Editing a nanobody against the transcriptional regulator TrmB from Pyrolobus fumarii

Target sequence: MGPVELAAIEIAAQRVKLPSGREITPLEALKFCYNLSETDIEILIVMLQGGKYDVETLANKLGLSKATINRSLNKLAAIGFVERERETRKTAGRPRYFYYIRDPANLLSKIQNDLDFCAKAFEEGIKNMLLSSLRKAVAKTNE

Starting nanobody, numbered sequentially rather than by an antibody scheme: EVQLVESGGGLVQAGGSLRLSCVASGIDFKWAVLAWYRQPPGNERDWVATILLRVKFYADSVKGRFTVSRDNAKNTLYLQMNSLEPEDTATYYCWDEGHKIWGQGTLVTVSS

In silico complex, binder last:
């Protein structure tokens, strides 16, 4: 329709229909499985536009403190969503870092694998909880 | 069902300001991808601005003059238009990207 920013907006606008019939954004699965905040999601949406970003640029764009942005970037880097690159210019003072998404296709594959892992982990947890409860109920009856 | 209702349009002199509102119902407003479009007389609809959470995108023609914002408590999307020019004359529409739904539009006329 209009000239909308392509990749990030189209991804963020997707909707998934649950077995209950409820519609949700697929971003909710990411929040749950990775324990992401809204700020983490906002940074990902900005970075899906492409390019490299420093903490100051993201803080200004989102209207958030540098400390908040830095915490989110460290988390996103630790889980493999974003990459950090040190500025190559050798100047005195603190090194500057830039953050970016190296390969969106590879990130998608990582997300798919991690969501599969999360689903299996929850399934096993529920199964083990139910089996434990059943064994206790049987043992009590045999007393 | 999704409904979008715009308001705040009117006649304003060049250099003036207006704030448009779009009240949404039937959606998860917090996570909605919402946009403003405008249709100048005799022309196609042009994208103006998009917002999701705190992330905002603007067309080059309005950067620095227009601000998109939202109030989740009121389920309302806003467009603050400053330094208006006659070229900004158009019907302004609210758009929900996820549901592909338009509002009815509100007319803005900027006189020279």
């Amino acid at each position: 329709m209009g000239p909308v920013e392509l990749a990030a907006i189209e991804i963020a606008a997707q909707r998934v229909k649950l077995p209950s019939g409820r519609e949700i954004t697929p971003l909710e699965a990411l929040k749950f499985c990775y324990n992401l905040s809204e700020t983490d999601i906002e940074i990902l949406i900005v970075m899906l536009q492409g390019g490299k970003y420093d903490v100051e640029t993201l803080a200004n764009k989102l209207g958030l403190s540098k400390a908040t942005i830095n915490r989110s970037l460290n988390k996103l880097a630790a889980i493999g969503f974003v990459e950090r690159e040190r500025e190559t210019r050798k100047t005195a003072g603190r090194p500057r870092y830039f953050y970016y998404i190296r390969d969106p296709a590879n990130l998608l594959s990582k997300i798919q694998n991690d969501l599969d892992f999360c689903a299996k982990a929850f399934e096993e947890g529920i199964k083990n909880m139910l089996l434990s409860s059943l064994r206790k109920a049987v043992a009590k009856t045999n007393e | 069902e999704v409904q979008l209702v715009e308001s705040g349009g009117g006649l304003v002199q060049a250099g003036g300001s207006l704030r448009l509102s779009c009240v949404a119902s039937g959606i998860d407003f917090k996570w909605a991808v919402l946009a403003w479009y405008r249709q100048p007389p005799g022309n196609e609809r042009d994208w103006v601005a998009t917002i999701l959470l705190r992330v905002k995108f603007y067309a080059d023609s309005v950067k620095g003059r227009f601000t998109v914002s939202r109030d989740n408590a009121k389920n309302t999307l806003y467009l603050q238009m400053n330094s208006l020019e006659p070229e900004d004359t158009a019907t302004y529409y609210c758009w929900d990207e996820g549901h592909k739904i338009w509002g009815q539009g509100t007319l803005v006329t900027v006189s020279s």

All structures and effects described here are computed predictions, not measurements.

1. What are K30Y and W31I in CDR1, with neighbouring A32D, predicted to do to the interaction? Result: They loosen it greatly, and the starting design remains the running best. Binder K30 originally forms a salt bridge with target E38, while W31 lies against target T25, L27, K31 and I41 and hydrogen-bonds to E28 and, through its backbone, R15. Binder A32 only grazes target R15. The variant cannot be placed reliably, and no single edit can be blamed.

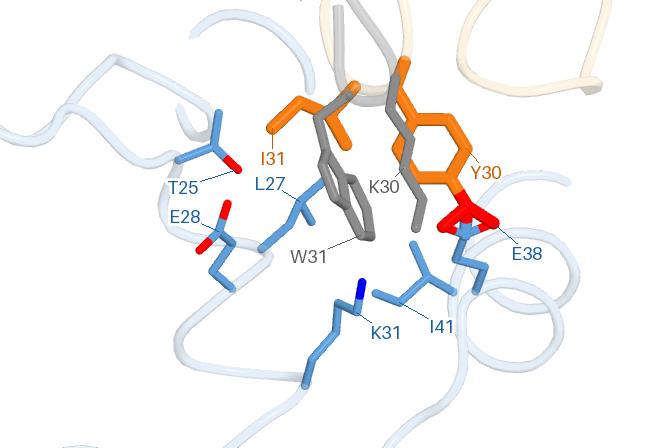
W31I and K30Y, with old side chains in gray, new ones in orange, and target residues including L27, K31 and E38 in blue. Here and below, any dashes link polar atoms that lie close in one sampled model; only those that persist from model to model count as bonds in the text.

2. True or false: L52T and R54H in CDR2, with E97K in CDR3, are predicted to favor binding. Result: False; they disfavor it and are dropped. Binder T52 keeps contact with target I45, and K97 gains a salt bridge to target E10. Histidine at 54 still hydrogen-bonds to target E42, but lacks arginine's salt bridge there and its contacts with L62 and L64. Those losses may outweigh the gain.

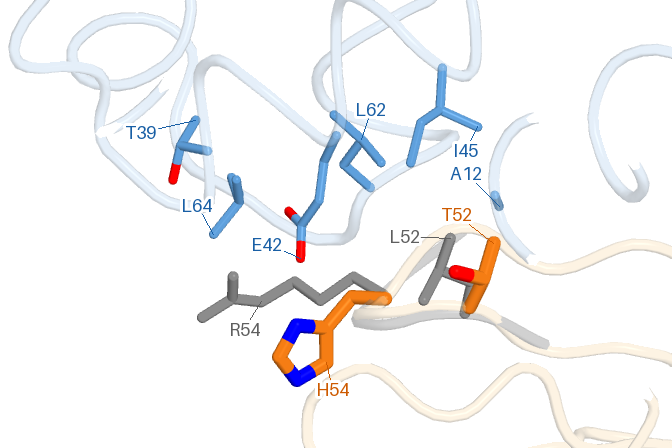
R54H and L52T near target A12, E42, I45, L62 and L64.

3. What is the net predicted effect of K30G, T50W and L52D? Result: A large loss in binding, so the running best stands. No dependable pose emerges. The edits remove the charge that pairs with target E38, add bulk where binder T50 meets target I9, and put an acid beside hydrophobic target I45. Any of these could be costly.

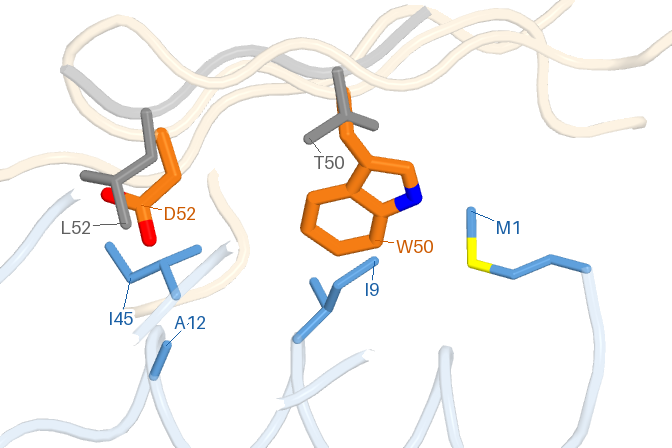
L52D and T50W near target I9, A12 and I45.

4. Are F57R in CDR2 and G98S in CDR3 expected to be favourable for binding? Result: Yes, and this variant becomes the running best. Like phenylalanine, binder R57 touches target I9 and Q49, but it adds a salt bridge to E10. Binder S98 hydrogen-bonds to the backbone of target A13, which glycine only brushed. The new polar contacts plausibly help, though neither edit is tested alone.

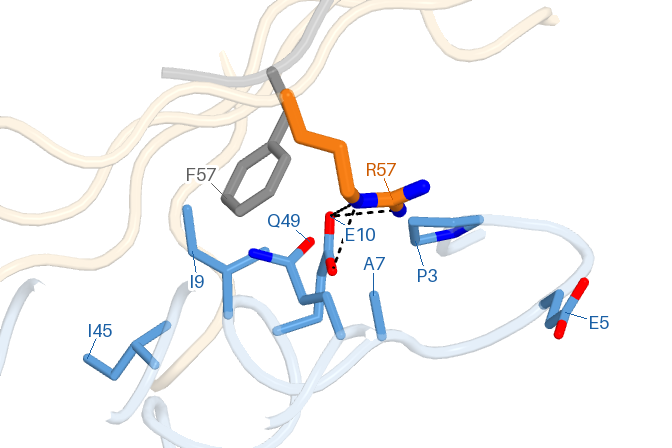
F57R near target I9, E10 and Q49.

5. What do L52F, L53K and H99Y do to the modelled interaction? Result: They tighten it, and all are carried forward. Binder L52 touches target I9 and I45, and the larger phenylalanine also reaches A12, L27 and I41, apparently filling a hydrophobic patch. Binder K53 keeps leucine's contact with target E42 and forms a salt bridge to E38, as binder K30 loses its own. Position 99 only skims target E23 before and after, so the CDR2 edits are the likelier contributors.

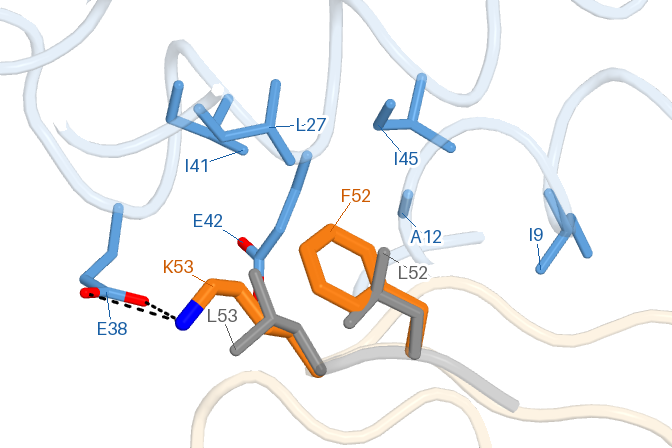
L52F and L53K near target L27, E38, I41, E42 and I45.

6. True or false: R57K is expected to favor binding. Result: False; binding is about unchanged, and arginine stays. In the running best, binder R57 rests against target I9 and Q49 and no longer bridges to E10. Lysine makes only glancing contact with I9 and Q49, suggesting that arginine's packing adds little.

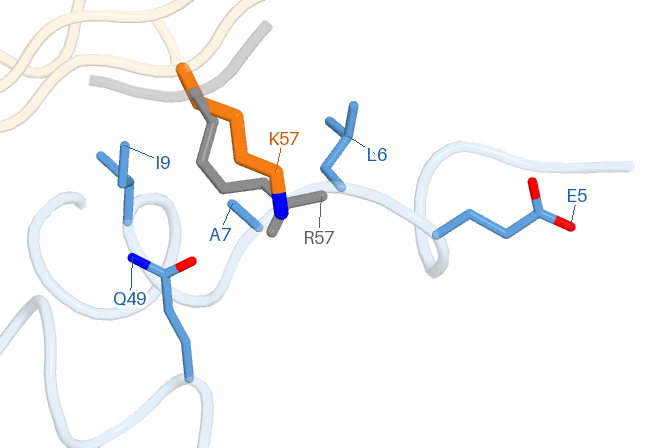
R57K near target I9 and Q49.

7. What net effect is computed for T50K in CDR2? Result: Essentially none, so threonine is retained. Binder K50 preserves the contact with target I9 and adds a salt bridge to E10. The cost of stripping water from the charges may cancel their attraction.

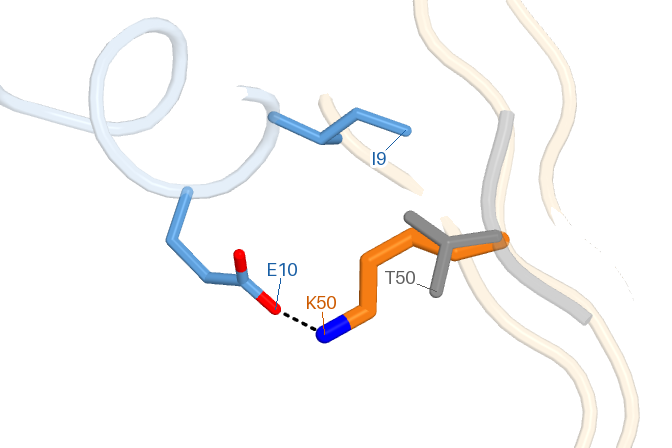
T50K beside target I9 and E10.

8. Are W31F, V55I and R57Y together predicted to help binding? Result: No, they are unfavourable, and the running best is unchanged. Binder F31 keeps most of tryptophan's contacts but loses target K31. Binder I55 stays on target E42, I45 and V46 but loses I9, while Y57 touches target E5 and I9 and hydrogen-bonds to Q49. Binder F52 also loses target I41. Poorer packing may be the cause, but this variant cannot separate the edits.

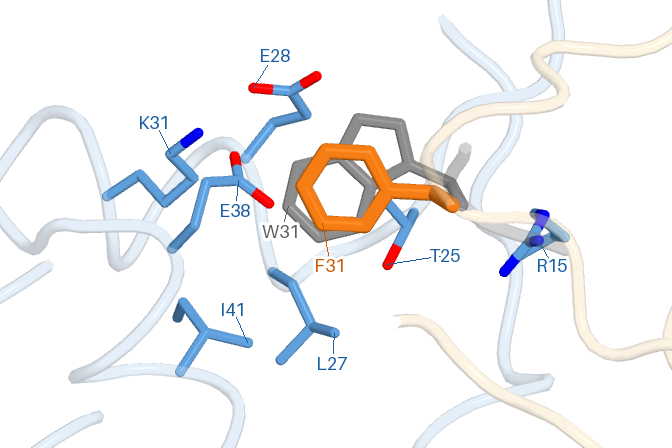
W31F near target T25, L27, E28 and K31.

9. What is V55K in CDR2 predicted to do to the interaction? Result: It loosens it sharply and is discarded. Binder V55 nestles among target I9, E42, I45 and V46, whereas the lysine variant has no trustworthy pose. Despite the nearby acid, this mostly hydrophobic site probably cannot accommodate a long, charged side chain.

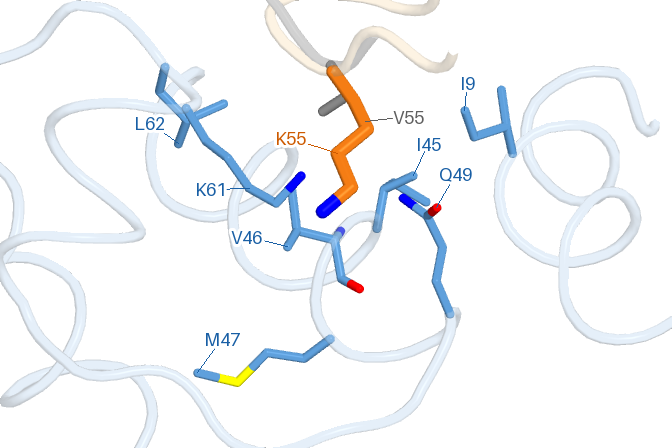
V55K laid onto the earlier design's pose, near target I9, I45 and V46.

10. True or false: F52T favors binding in the prediction. Result: False; it strongly disfavors binding, and phenylalanine stays. The binder's ring spans target I9, A12, L27, I41 and I45, and with threonine the docking becomes uncertain. A small, polar side chain presumably leaves too much of this patch uncovered.

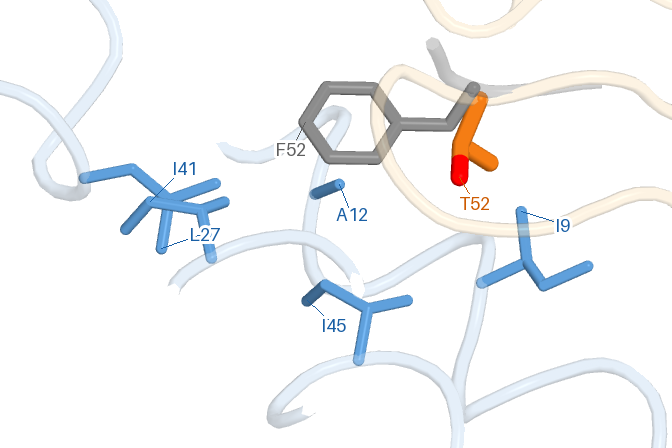
F52T laid onto the earlier design's pose, near target I9, A12, L27, I41 and I45.

11. What is the net modelled effect of V33I in CDR1, with T50W and F52G? Result: A large loss in binding, and none is kept. No reliable arrangement is found. The edits enlarge binder V33, which contacts target A12 and A13, and T50, which contacts target I9. Given variant 10, removing the ring at 52 could be enough to explain the loss.

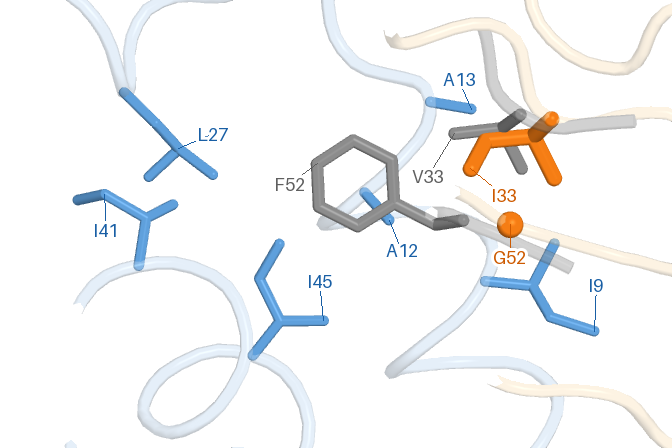
V33I and F52G near target A12, A13, L27 and I45.

12. Is F52Y predicted to be good for binding? Result: No, it is unfavourable and is not adopted. Binder Y52 still meets target A12, L27 and I45 but loses I9 and I41. The added hydroxyl probably fits poorly in this nonpolar patch, and the return of binder K30's salt bridge to target E38 does not compensate.

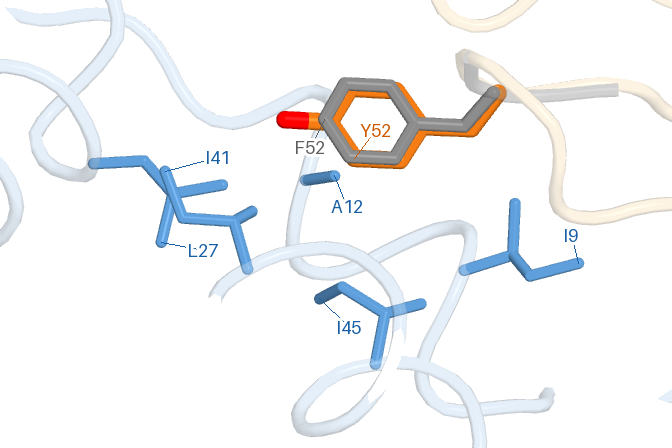
F52Y among target I9, A12, L27, I41 and I45.

13. What are R54Y and V55L expected to do to the interaction? Result: They loosen it severely, so the running best stands. The variant's position on the target is unresolved. Tyrosine cannot reproduce binder R54's salt bridge to target E42, and leucine changes the shape presented to target I45 and V46. Either or both could be responsible.

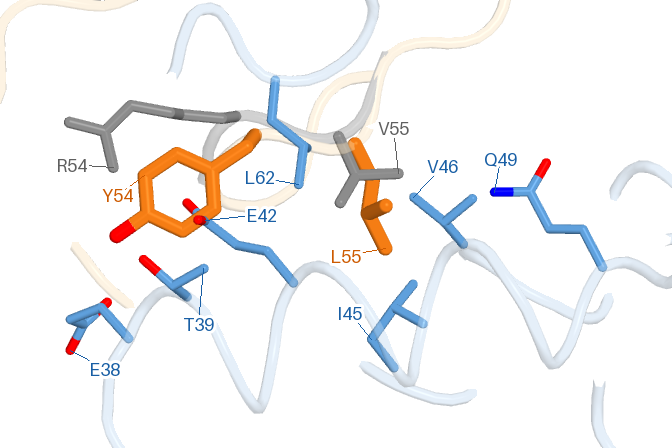
V55L and R54Y laid onto the earlier design's pose, near target E42, I45, V46 and L62.

14. True or false: R54Q is predicted to favor binding. Result: False; it heavily disfavors binding, and arginine is kept. Binder R54 pairs with target E42 while lying along L62 and L64, and the shorter, neutral glutamine yields no convincing pose. Arginine's charge and reach both seem useful, consistent with the histidine and tyrosine variants.

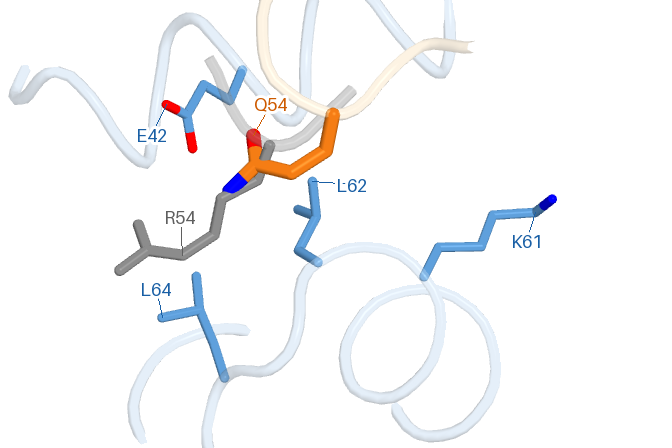
R54Q near target E42, L62 and L64.

15. What net effect is predicted for Y99R in CDR3? Result: No appreciable change in binding, so tyrosine stays. Binder Y99 only just reaches target E23, and arginine makes no lasting contact despite its complementary charge. This position appears peripheral.

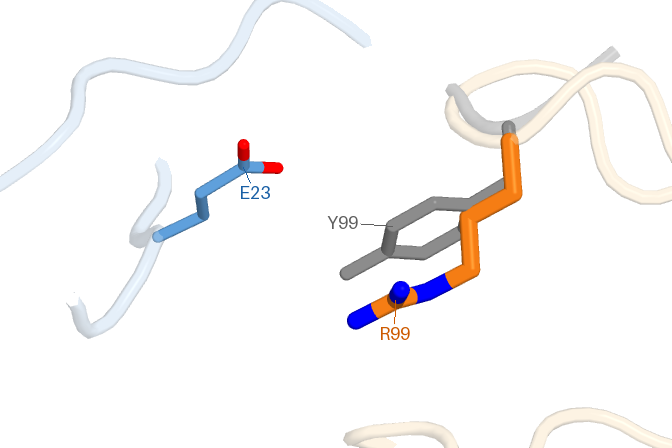
Y99R near target E23.

16. Is R57Y alone expected to be favourable for binding? Result: Yes, and it becomes the running best. Where arginine touches target I9 and Q49, binder Y57 lies against L6, I9 and K61, and neighbouring binder K56 gains a backbone hydrogen bond to target K61. The ring seems to seat this edge of the interface better. The loss in variant 8 therefore probably comes from W31F, V55I or the combination of edits.

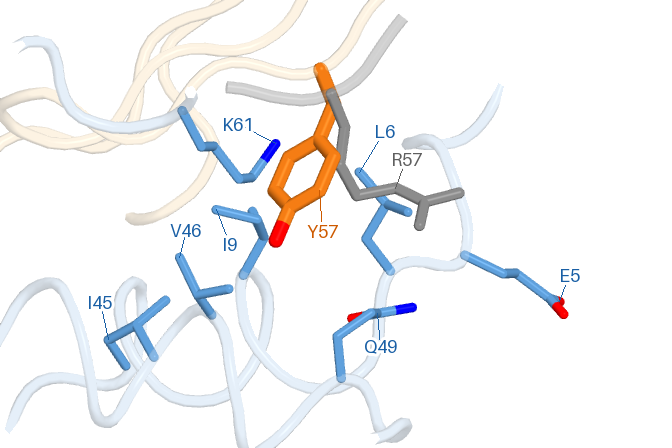
R57Y near target L6, I9, Q49 and K61.

17. What does W31K do to the predicted interaction? Result: It loosens it greatly, and tryptophan is retained. Binder K31 keeps the backbone hydrogen bond to target R15 and gains a salt bridge to target E28, but gives up tryptophan's packing against target T25, L27, E28 and K31. An ion pair appears to be a poor substitute for that broad contact.

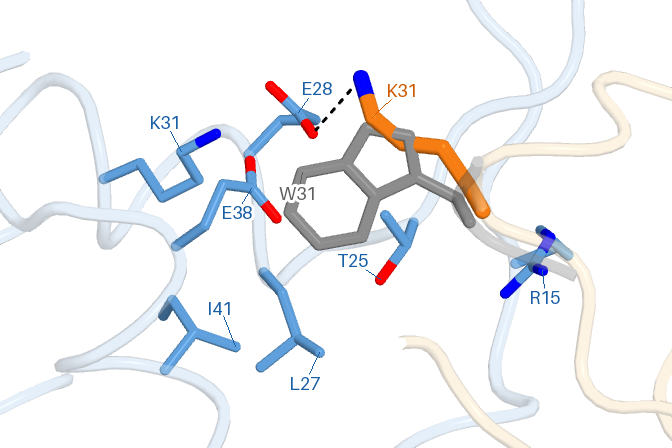
W31K near target R15, T25, L27, E28 and K31.

The best design overall is variant 16, which carries L52F, L53K, F57Y, G98S and H99Y relative to the start. It is predicted to bind far better than the starting nanobody, with a confidently modelled interface.

Final sequence: EVQLVESGGGLVQAGGSLRLSCVASGIDFKWAVLAWYRQPPGNERDWVATIFKRVKYYADSVKGRFTVSRDNAKNTLYLQMNSLEPEDTATYYCWDESYKIWGQGTLVTVSS

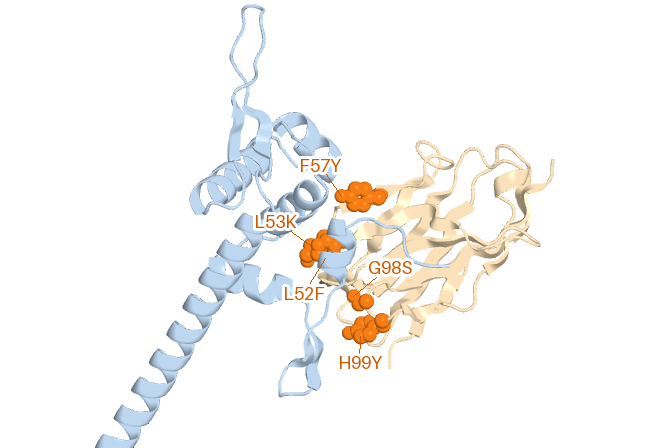
The final complex, with the target in pale blue, the binder in pale orange and side chains that differ from the start as orange spheres.

Against this target, the predictions favor a well-filled hydrophobic centre with selected polar contacts around it. The binder is best served by tryptophan at 31 against target T25, L27 and K31, phenylalanine at 52 over target A12, L27, I41 and I45, compact valine at 55 beside target V46, and arginine at 54 paired with target E42. Tyrosine at 57 improves the modelled fit near target L6, I9 and K61. Lysine at 53, facing target E38, and serine at 98, bonding to target A13 and R15, also look useful, though each arrives alongside other edits.

The predictions argue against lysine at binder positions 31 and 55, a smaller or more polar residue at 52, and replacing arginine at 54. Adding positive charge at 50 or 99 brings no computed benefit, and a new salt bridge is no reason to give up good packing.